Target, a DUF2528 family protein from Gammaproteobacteria: MVIKMAKNKFELKIDQDDIYLDLVFEVDDEKFTEEVATEINSFWSNEKRRVAECGGSVVKAALKLYAAECFSLAAFNNFKNEQWVMDQFDWSKDKGVEGFPSFQEAGIVLKKNRQLADRFRHHRVRIGCQ

Starting design, a 79-residue helical minibinder: NELEEHAERFLASARKRIREARPTTAEEWRQTLRRYGGKFEELLGKLDKDSEVYRELAALYGAIIEAYARKLAEEAAAQ

Here is the predicted structure of the unmutated complex.
């Protein structure tokens, strides 16, 4: 797993143990502050380990939590696009993911959530190899 | 105890967020229950019922439920 954080951009790549994820957030650091990130991390257990895995960054740790949820939502819903995934977090649309502010509230945008492309490709090969 | 410490951090965060959101309508209180209710029920199911953090969580959860019920009744009476 490789996490990269640049000004206003978070990137997470996983290509191991039969898991593939290539995810990008754009991040408004005036909205997605350390205070907001700390509150998100406080909702979920194992905060100390998660923050340590992110080099002590609560911001990276909270974005990793968002990334894991985005992965699960897309994986269990036939790889719906980035807009559909973000919409699941929108409390004003009678949705919302417990433990997470909406993307708009948090000041983040899901730019890329490419996952399971190799698994989907392998699945089609196994099923449709004729 | 790690569970009690986690519950204390969650409680502090929830109190702060609710205070800042300042819910005033039945729908706003319903959204508060949607955002936090599952976590309240998870922790109250796991914590020692004699612990201080259990009592504080139960009190806050109960206060949110009561606020929702009160606003529902007020809005129904205003029709």
């Amino acid at each position: 797993m490789v996490i990269k954080m640049a000004k206003n951009k978070f990137e997470l790549k996983i290509d191991q143990d039969d898991i593939y994820l290539d995810l990008v957030f754009e991040v408004d650091d005036e909205k997605f502050t350390e205070e907001v990130a700390t509150e998100i991390n406080s909702f979920w257990s194992n905060e100390k380990r998660r923050v340590a895995e992110c080099g002590g960054s609560v911001v990276k740790a909270a974005l990793k939590l968002y990334a894991a949820e985005c992965f699960s939502l897309a994986a269990f819903n036939n790889f719906k696009n980035e807009q559909w995934v973000m919409d699941q977090f929108d409390w004003s649309k009678d949705k919302g993911v417990e433990g997470f502010p909406s993307f708009q509230e948090a000041g983040i945008v899901l730019k890329k959530n490419r996952q399971l492309a190799d698994r989907f490709r392998h699945h089609r090969v196994r099923i449709g190899c004729q | 105890n790690e569970l009690e410490e986690h519950a204390e951090r969650f409680l502090a965060s929830a109190r702060k967020r609710i205070r800042e959101a300042r819910p005033t309508t039945a729908e706003e209180w319903r959204q508060t229950l949607r955002r936090y209710g599952g976590k309240f029920e998870e922790l109250l199911g796991k914590l020692d019922k004699d612990s201080e953090v259990y009592r504080e969580l139960a009190a806050l959860y109960g206060a949110i439920i009561e606020a929702y019920a009160r606003k529902l009744a007020e809005e129904a009476a205003a029709q």

The site on the target combined aromatic side chains with a spread of acidic ones. One stretch supplied F43 and W44, flanked in sequence by the helical glutamates E35, E39 and E47. A loop supplied W91, D94 and the run from E98 to P101, with E105 on a helix just beyond it. The binder faced the first stretch mainly with helix 1 and the loop with helix 2. All structures and binding outcomes here are computational predictions, and none was measured.

## Variant 1: K39->G

In the starting design, the first baseline, K39 on binder helix 2 lay against target F43 and hydrogen bonded to that residue's backbone. Its own backbone bonded to target E98. The edit K39->G removed the side chain.

The result was a large predicted loss, and the lysine stayed. The variant could not be placed on the target with confidence. Glycine probably left F43 less covered, and its flexibility may also have loosened the helix.

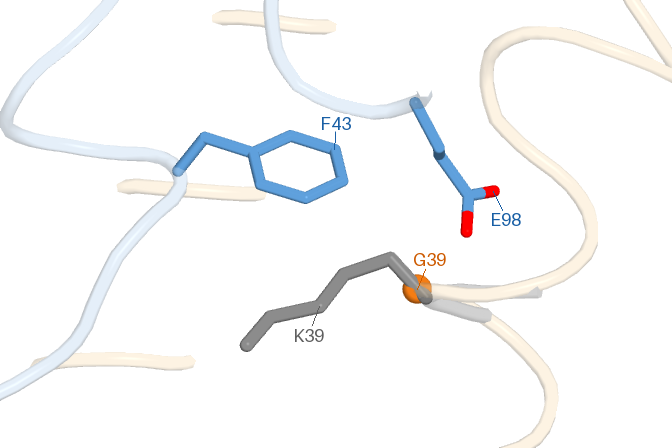
K39->G laid onto the earlier design's pose near target F43 and E98, with the old side chain in gray, the new residue in orange and target residues in blue. Here and below, any dashes link polar atoms that lie close in one sampled model; the text follows the consensus of the predictions, so the two can differ.

## Variant 2: R35->Y

Binder R35, also on helix 2, touched target W91 and formed a salt bridge with target E105. R35->Y exchanged its charge for an aromatic ring.

Predicted binding was improved, and this variant became the baseline. The tyrosine nestled among target F43, W91, G99, F100 and P101, and both its backbone and its side chain hydrogen bonded to the backbone of G99. Elsewhere, binder R17 took over the pairing with E105, while binder Q31 and Y36 reached W91 and F43, respectively. A ring apparently suited this largely nonpolar pocket better than a flexible, charged chain.

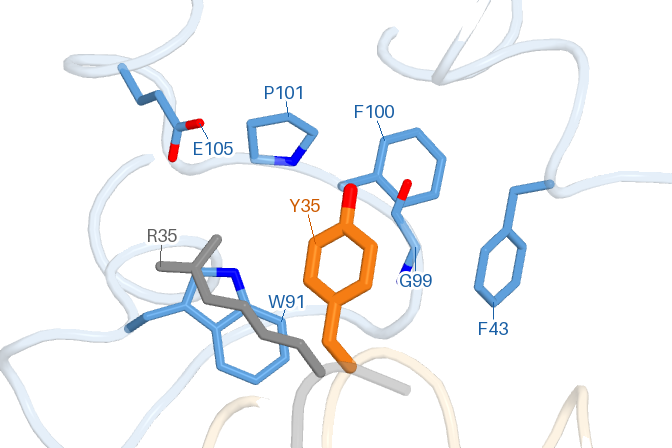
R35->Y with target F43, W91, G99, F100, P101 and E105.

## Variant 3: A21->K

A21 on binder helix 1 had no consistent contact with the target. A21->K put a long, positively charged side chain there.

The variant outperformed the baseline in silico and replaced it, carrying Y35 along. K21 formed a salt bridge with target E105. The likely benefit was that lysine could span a gap that alanine could not, bringing positive charge to an acidic surface.

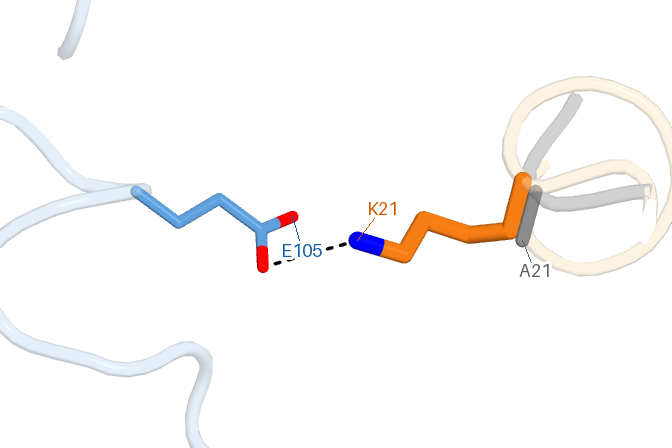
A21->K with target E105.

## Variant 4: Y35->F

Binder Y35 sat among target F43, W91 and G99 to P101, with its hydroxyl bonded to the G99 backbone. Y35->F removed only that hydroxyl.

Predicted binding was essentially unchanged, so tyrosine was retained. Phenylalanine gave up the side-chain hydrogen bond and the F43 contact, but kept the rest of the pocket and the backbone bond to G99. This suggested that the ring supplied most of the position's value.

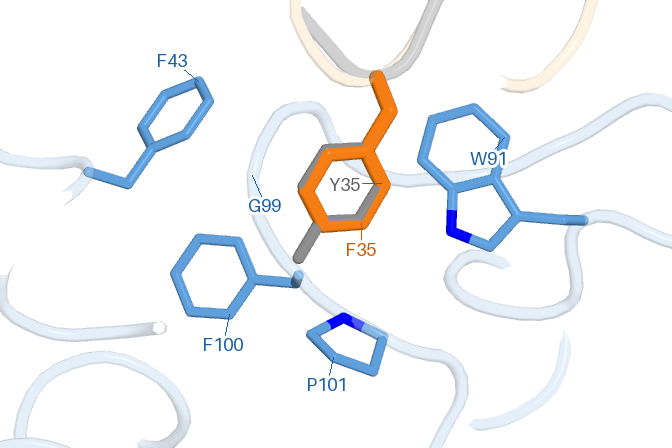
Y35->F among target F43, W91, G99, F100 and P101.

## Variant 5: H6->Q

Near the start of helix 1, binder H6 rested against target W44 and S45 and hydrogen bonded to target E47. H6->Q replaced its ring with a polar amide.

The edit was predicted to diminish binding sharply and was dropped. No reliable bound arrangement emerged, so there were no new contacts to inspect. Since glutamine can also form hydrogen bonds, the missing feature was plausibly the flat ring beside W44.

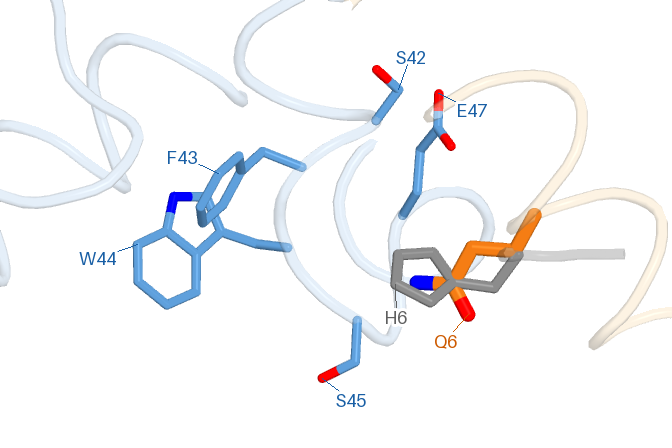
H6->Q near target S42, F43, W44, S45 and E47.

## Variant 6: A69->D

A69 lay on binder helix 3 and made no lasting contact with the target. A69->D introduced a negative charge there.

This brought a predicted gain, and D69 joined Y35 and K21 in the baseline. The aspartate did not engage the target either, so the contacts did not explain the result.

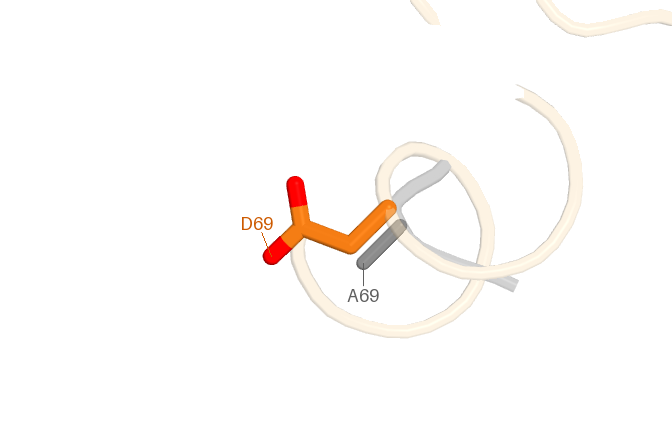
A69->D, with no target residue close enough to be drawn.

## Variant 7: F10->Y

Binder F10, on helix 1, leaned against target F43. F10->Y added a hydroxyl at the tip of its ring.

Predicted binding was greatly reduced, and the baseline stood. Tyrosine still touched F43, and binder K16 gained contact with target E39, but binder K39 lost its hydrogen bond to the F43 backbone. These modest shifts did not account for so large an effect. One possibility was that the space beside F43 accommodated a polar group poorly.

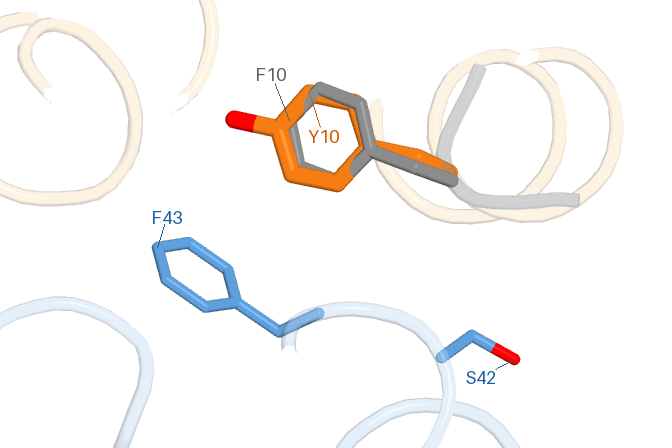
F10->Y beside target S42 and F43.

## Variant 8: Y35->R

Binder Y35 still occupied the pocket formed by target F43, W91 and G99 to P101. Y35->R restored the starting residue, now in the presence of K21 and D69.

The variant underperformed by a wide margin in silico and was set aside. Arginine touched W91 and paired with target E105, leaving the rest of the pocket, while binder R17 and K21 both lost their bridges to E105. Binder K16 also lost its close packing with target E35. New contacts, including bridges from binder E5 to target K48 and binder R17 to target E39, did not compensate. Arginine probably both filled the pocket poorly and competed with helix 1 for E105.

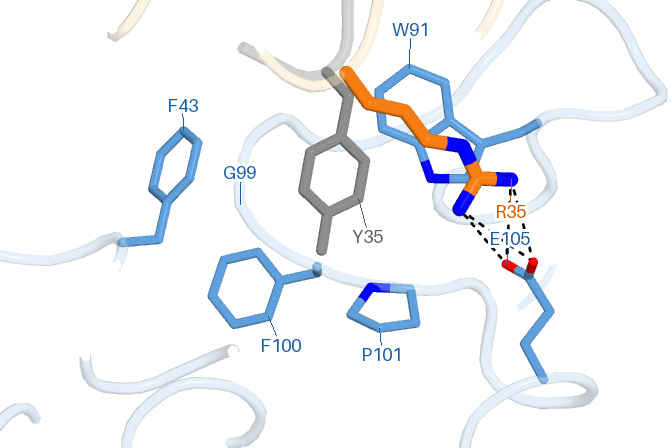
Y35->R with target F43, W91, G99, F100, P101 and E105.

## Variant 9: H6->F

Binder H6 contacted target W44 and S45 and made a hydrogen bond to E47. H6->F kept a ring at this position but removed its polar atoms.

There was no appreciable change in predicted binding, and histidine remained. Phenylalanine spread across target S42, F43, W44, S45 and E47. Binder K39 gained contact with W44 while losing its bond to the F43 backbone. Broader packing seemed to offset the lost hydrogen bonds, which, together with the glutamine result, pointed to the ring as the important feature.

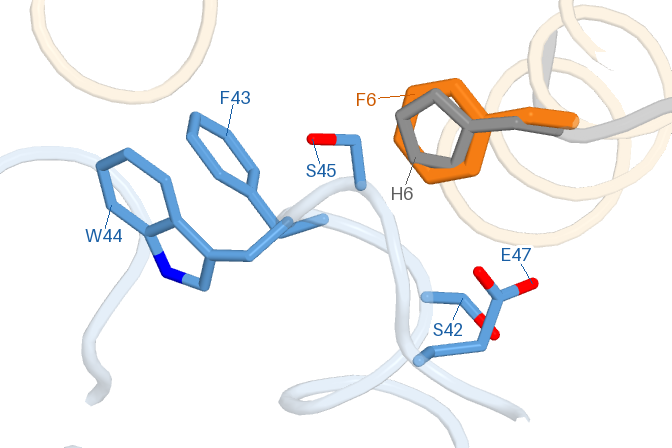
H6->F with target S42, F43, W44, S45 and E47.

## Variant 10: F10->R

The phenyl ring of binder F10 met that of target F43. F10->R substituted a long, positively charged side chain.

A large predicted loss followed, and the edit was rejected. The position of the variant on the target was too uncertain to assign contacts. Although the wider site was acidic, this particular spot appeared to need a nonpolar partner, and burying a charge beside F43 would be costly.

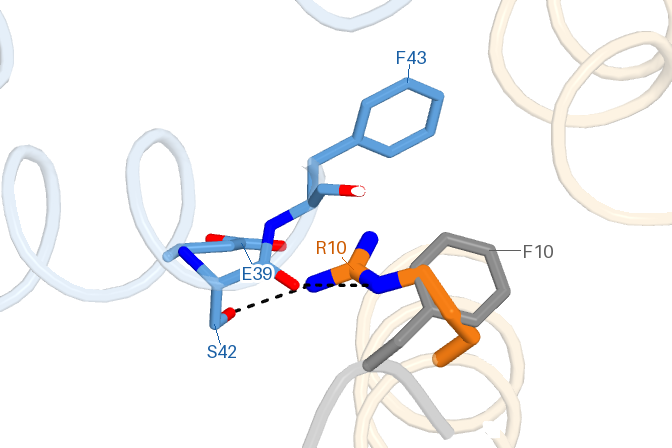
F10->R near target E39, S42 and F43.

## Variant 11: F10->H

F10->H placed a smaller, more polar ring where the binder's phenylalanine touched target F43.

Predicted binding was reduced, though less severely than with tyrosine or arginine, and F10 was kept. Histidine maintained the F43 contact, but the backbone bond between binder Y35 and target G99 disappeared, as did the bond from binder K39 to the F43 backbone. Every replacement at position 10 added polarity and fared worse, consistent with a preference for a plain hydrophobic ring.

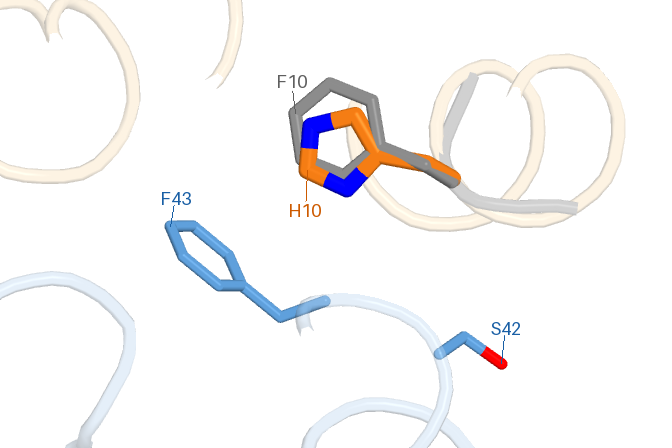
F10->H beside target S42 and F43.

## Variant 12: R34->E

On helix 2, binder R34 lay along target W91 and hydrogen bonded to the backbone of target K95. R34->E reversed its charge.

This variant underperformed the baseline in silico and was not carried forward. Glutamate still touched W91, but the K95 bond was gone, along with the salt bridge from binder R30 to target D94. Glutamate cannot donate a hydrogen bond to a backbone carbonyl as arginine can, and the acidic loop may also have repelled it.

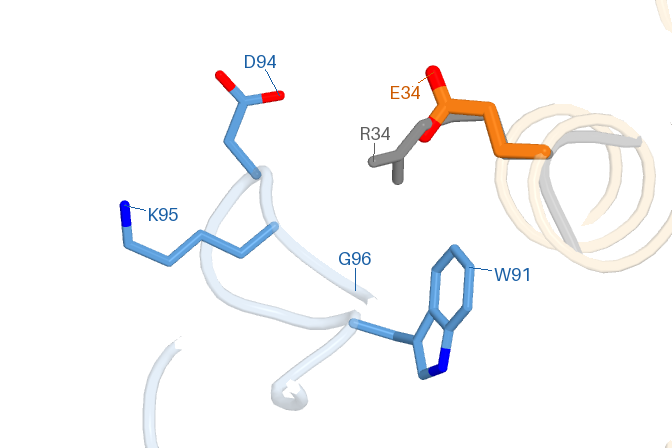
R34->E with target W91, D94, K95 and G96.

## Variant 13: H6->Y

H6->Y put a larger, hydroxyl-bearing ring in place of the binder histidine that met target W44, S45 and E47.

The variant was about level with the baseline in silico, so H6 stayed. Tyrosine lay against target F43, W44 and S45 and hydrogen bonded to the backbones of F43 and S45. As with phenylalanine, binder K39 traded its F43 backbone bond for contact with W44. Position 6 thus appeared to accept several aromatic rings, and the new hydrogen bonds brought no net advantage.

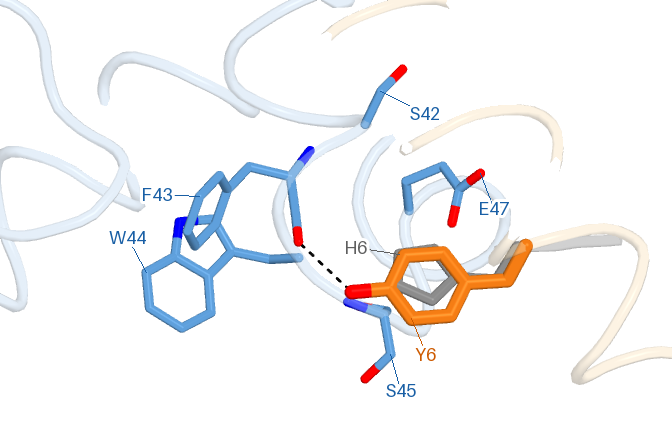
H6->Y with target S42, F43, W44, S45 and E47.

## Variant 14: Y36->V

Binder Y36, on helix 2, was among the side chains surrounding target F43. Y36->V shortened it to a small, branched residue.

The edit was predicted to diminish binding and was not adopted. Valine only grazed target F43 and E98. Binder K39 lost its bond to the F43 backbone, while binder K16 gained contact with target E39. Valine was probably too short to cover F43, and it is also less suited to a helix.

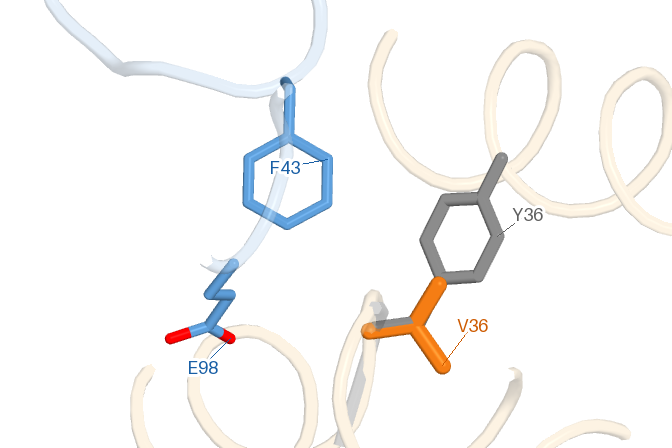
Y36->V near target F43 and E98.

## Variant 15: Y35->W

Binder Y35 contacted target F43, W91 and G99 to P101, with hydrogen bonds to the G99 backbone. Y35->W enlarged its ring system.

Predicted binding fell steeply, leaving the baseline as it was. Tryptophan still reached W91, G99, F100 and P101, but lost F43 and the hydrogen bonds to G99. Binder R17 no longer bridged to target E105, and packing was lost between binder K16 and target E35 and between binder Q31 and W91. The indole was likely too bulky for the pocket and unsettled the surrounding interface.

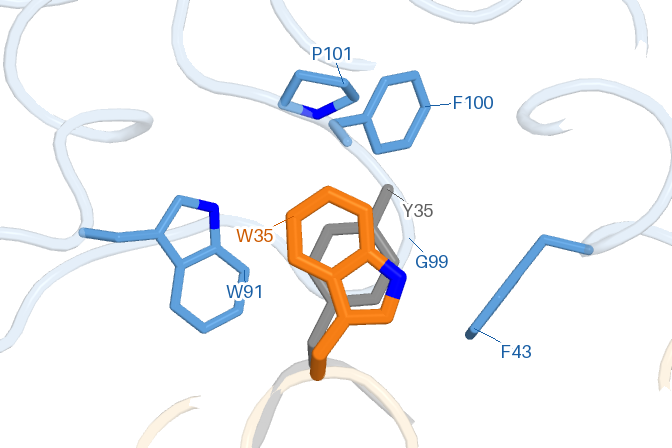
Y35->W among target F43, W91, G99, F100 and P101.

## Variant 16: Q31->L

Binder Q31, on helix 2, rested against target W91 and hydrogen bonded to its backbone. Q31->L swapped the amide for a hydrophobic side chain of similar size.

The outcome was a predicted loss, and glutamine was retained. Leucine made only glancing contact with W91 and could not form the hydrogen bond. That bond had probably helped hold the side chain against the tryptophan, so added hydrophobicity was no substitute.

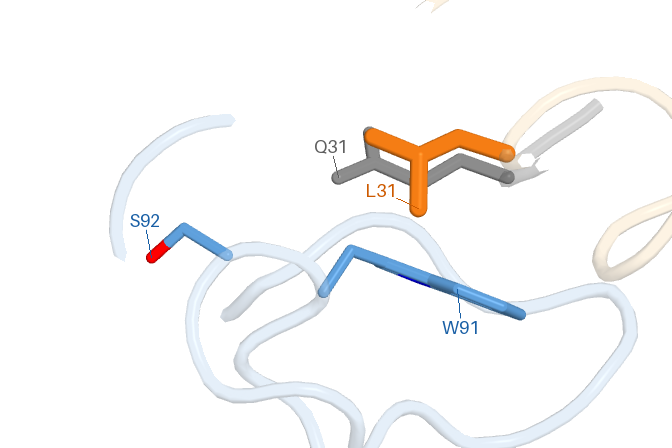
Q31->L beside target W91 and S92.

## The final design and what the predictions favor

The best design overall was variant 6, which carried R35->Y, A21->K and A69->D. It far outperformed the start in silico, and its interface was predicted with confidence.

Final sequence: NELEEHAERFLASARKRIREKRPTTAEEWRQTLRYYGGKFEELLGKLDKDSEVYRELAALYGAIIEAYDRKLAEEAAAQ

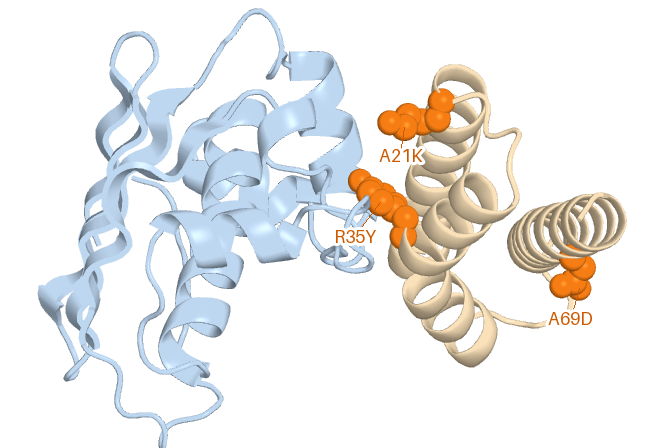
The whole final complex, with the target in pale blue, the binder in pale orange and the side chains that differ from the start as orange spheres.

The predictions favored an aromatic core built around target F43. Binder position 35 did best with tyrosine or phenylalanine in the pocket by target W91 and G99 to P101. Position 10 preferred phenylalanine, while position 6 accepted histidine, phenylalanine or tyrosine beside target W44. Binder Y36 and K39 completed the cover over F43.

Around that core, the predictions favored positive charges and hydrogen bond donors: binder K21 for target E105, R34 for the target K95 backbone, and Q31 for the target W91 backbone. Binder R9, K16, R17 and R30 also paired with target acids, although they were never edited. Binder D69 was favored for reasons the interface did not reveal.

The changes to avoid, by these predictions, were added polarity at position 10, loss of the ring at 6, arginine or tryptophan at 35, short side chains at 36 and 39, a negative charge at 34, and a nonpolar replacement for the amide at 31.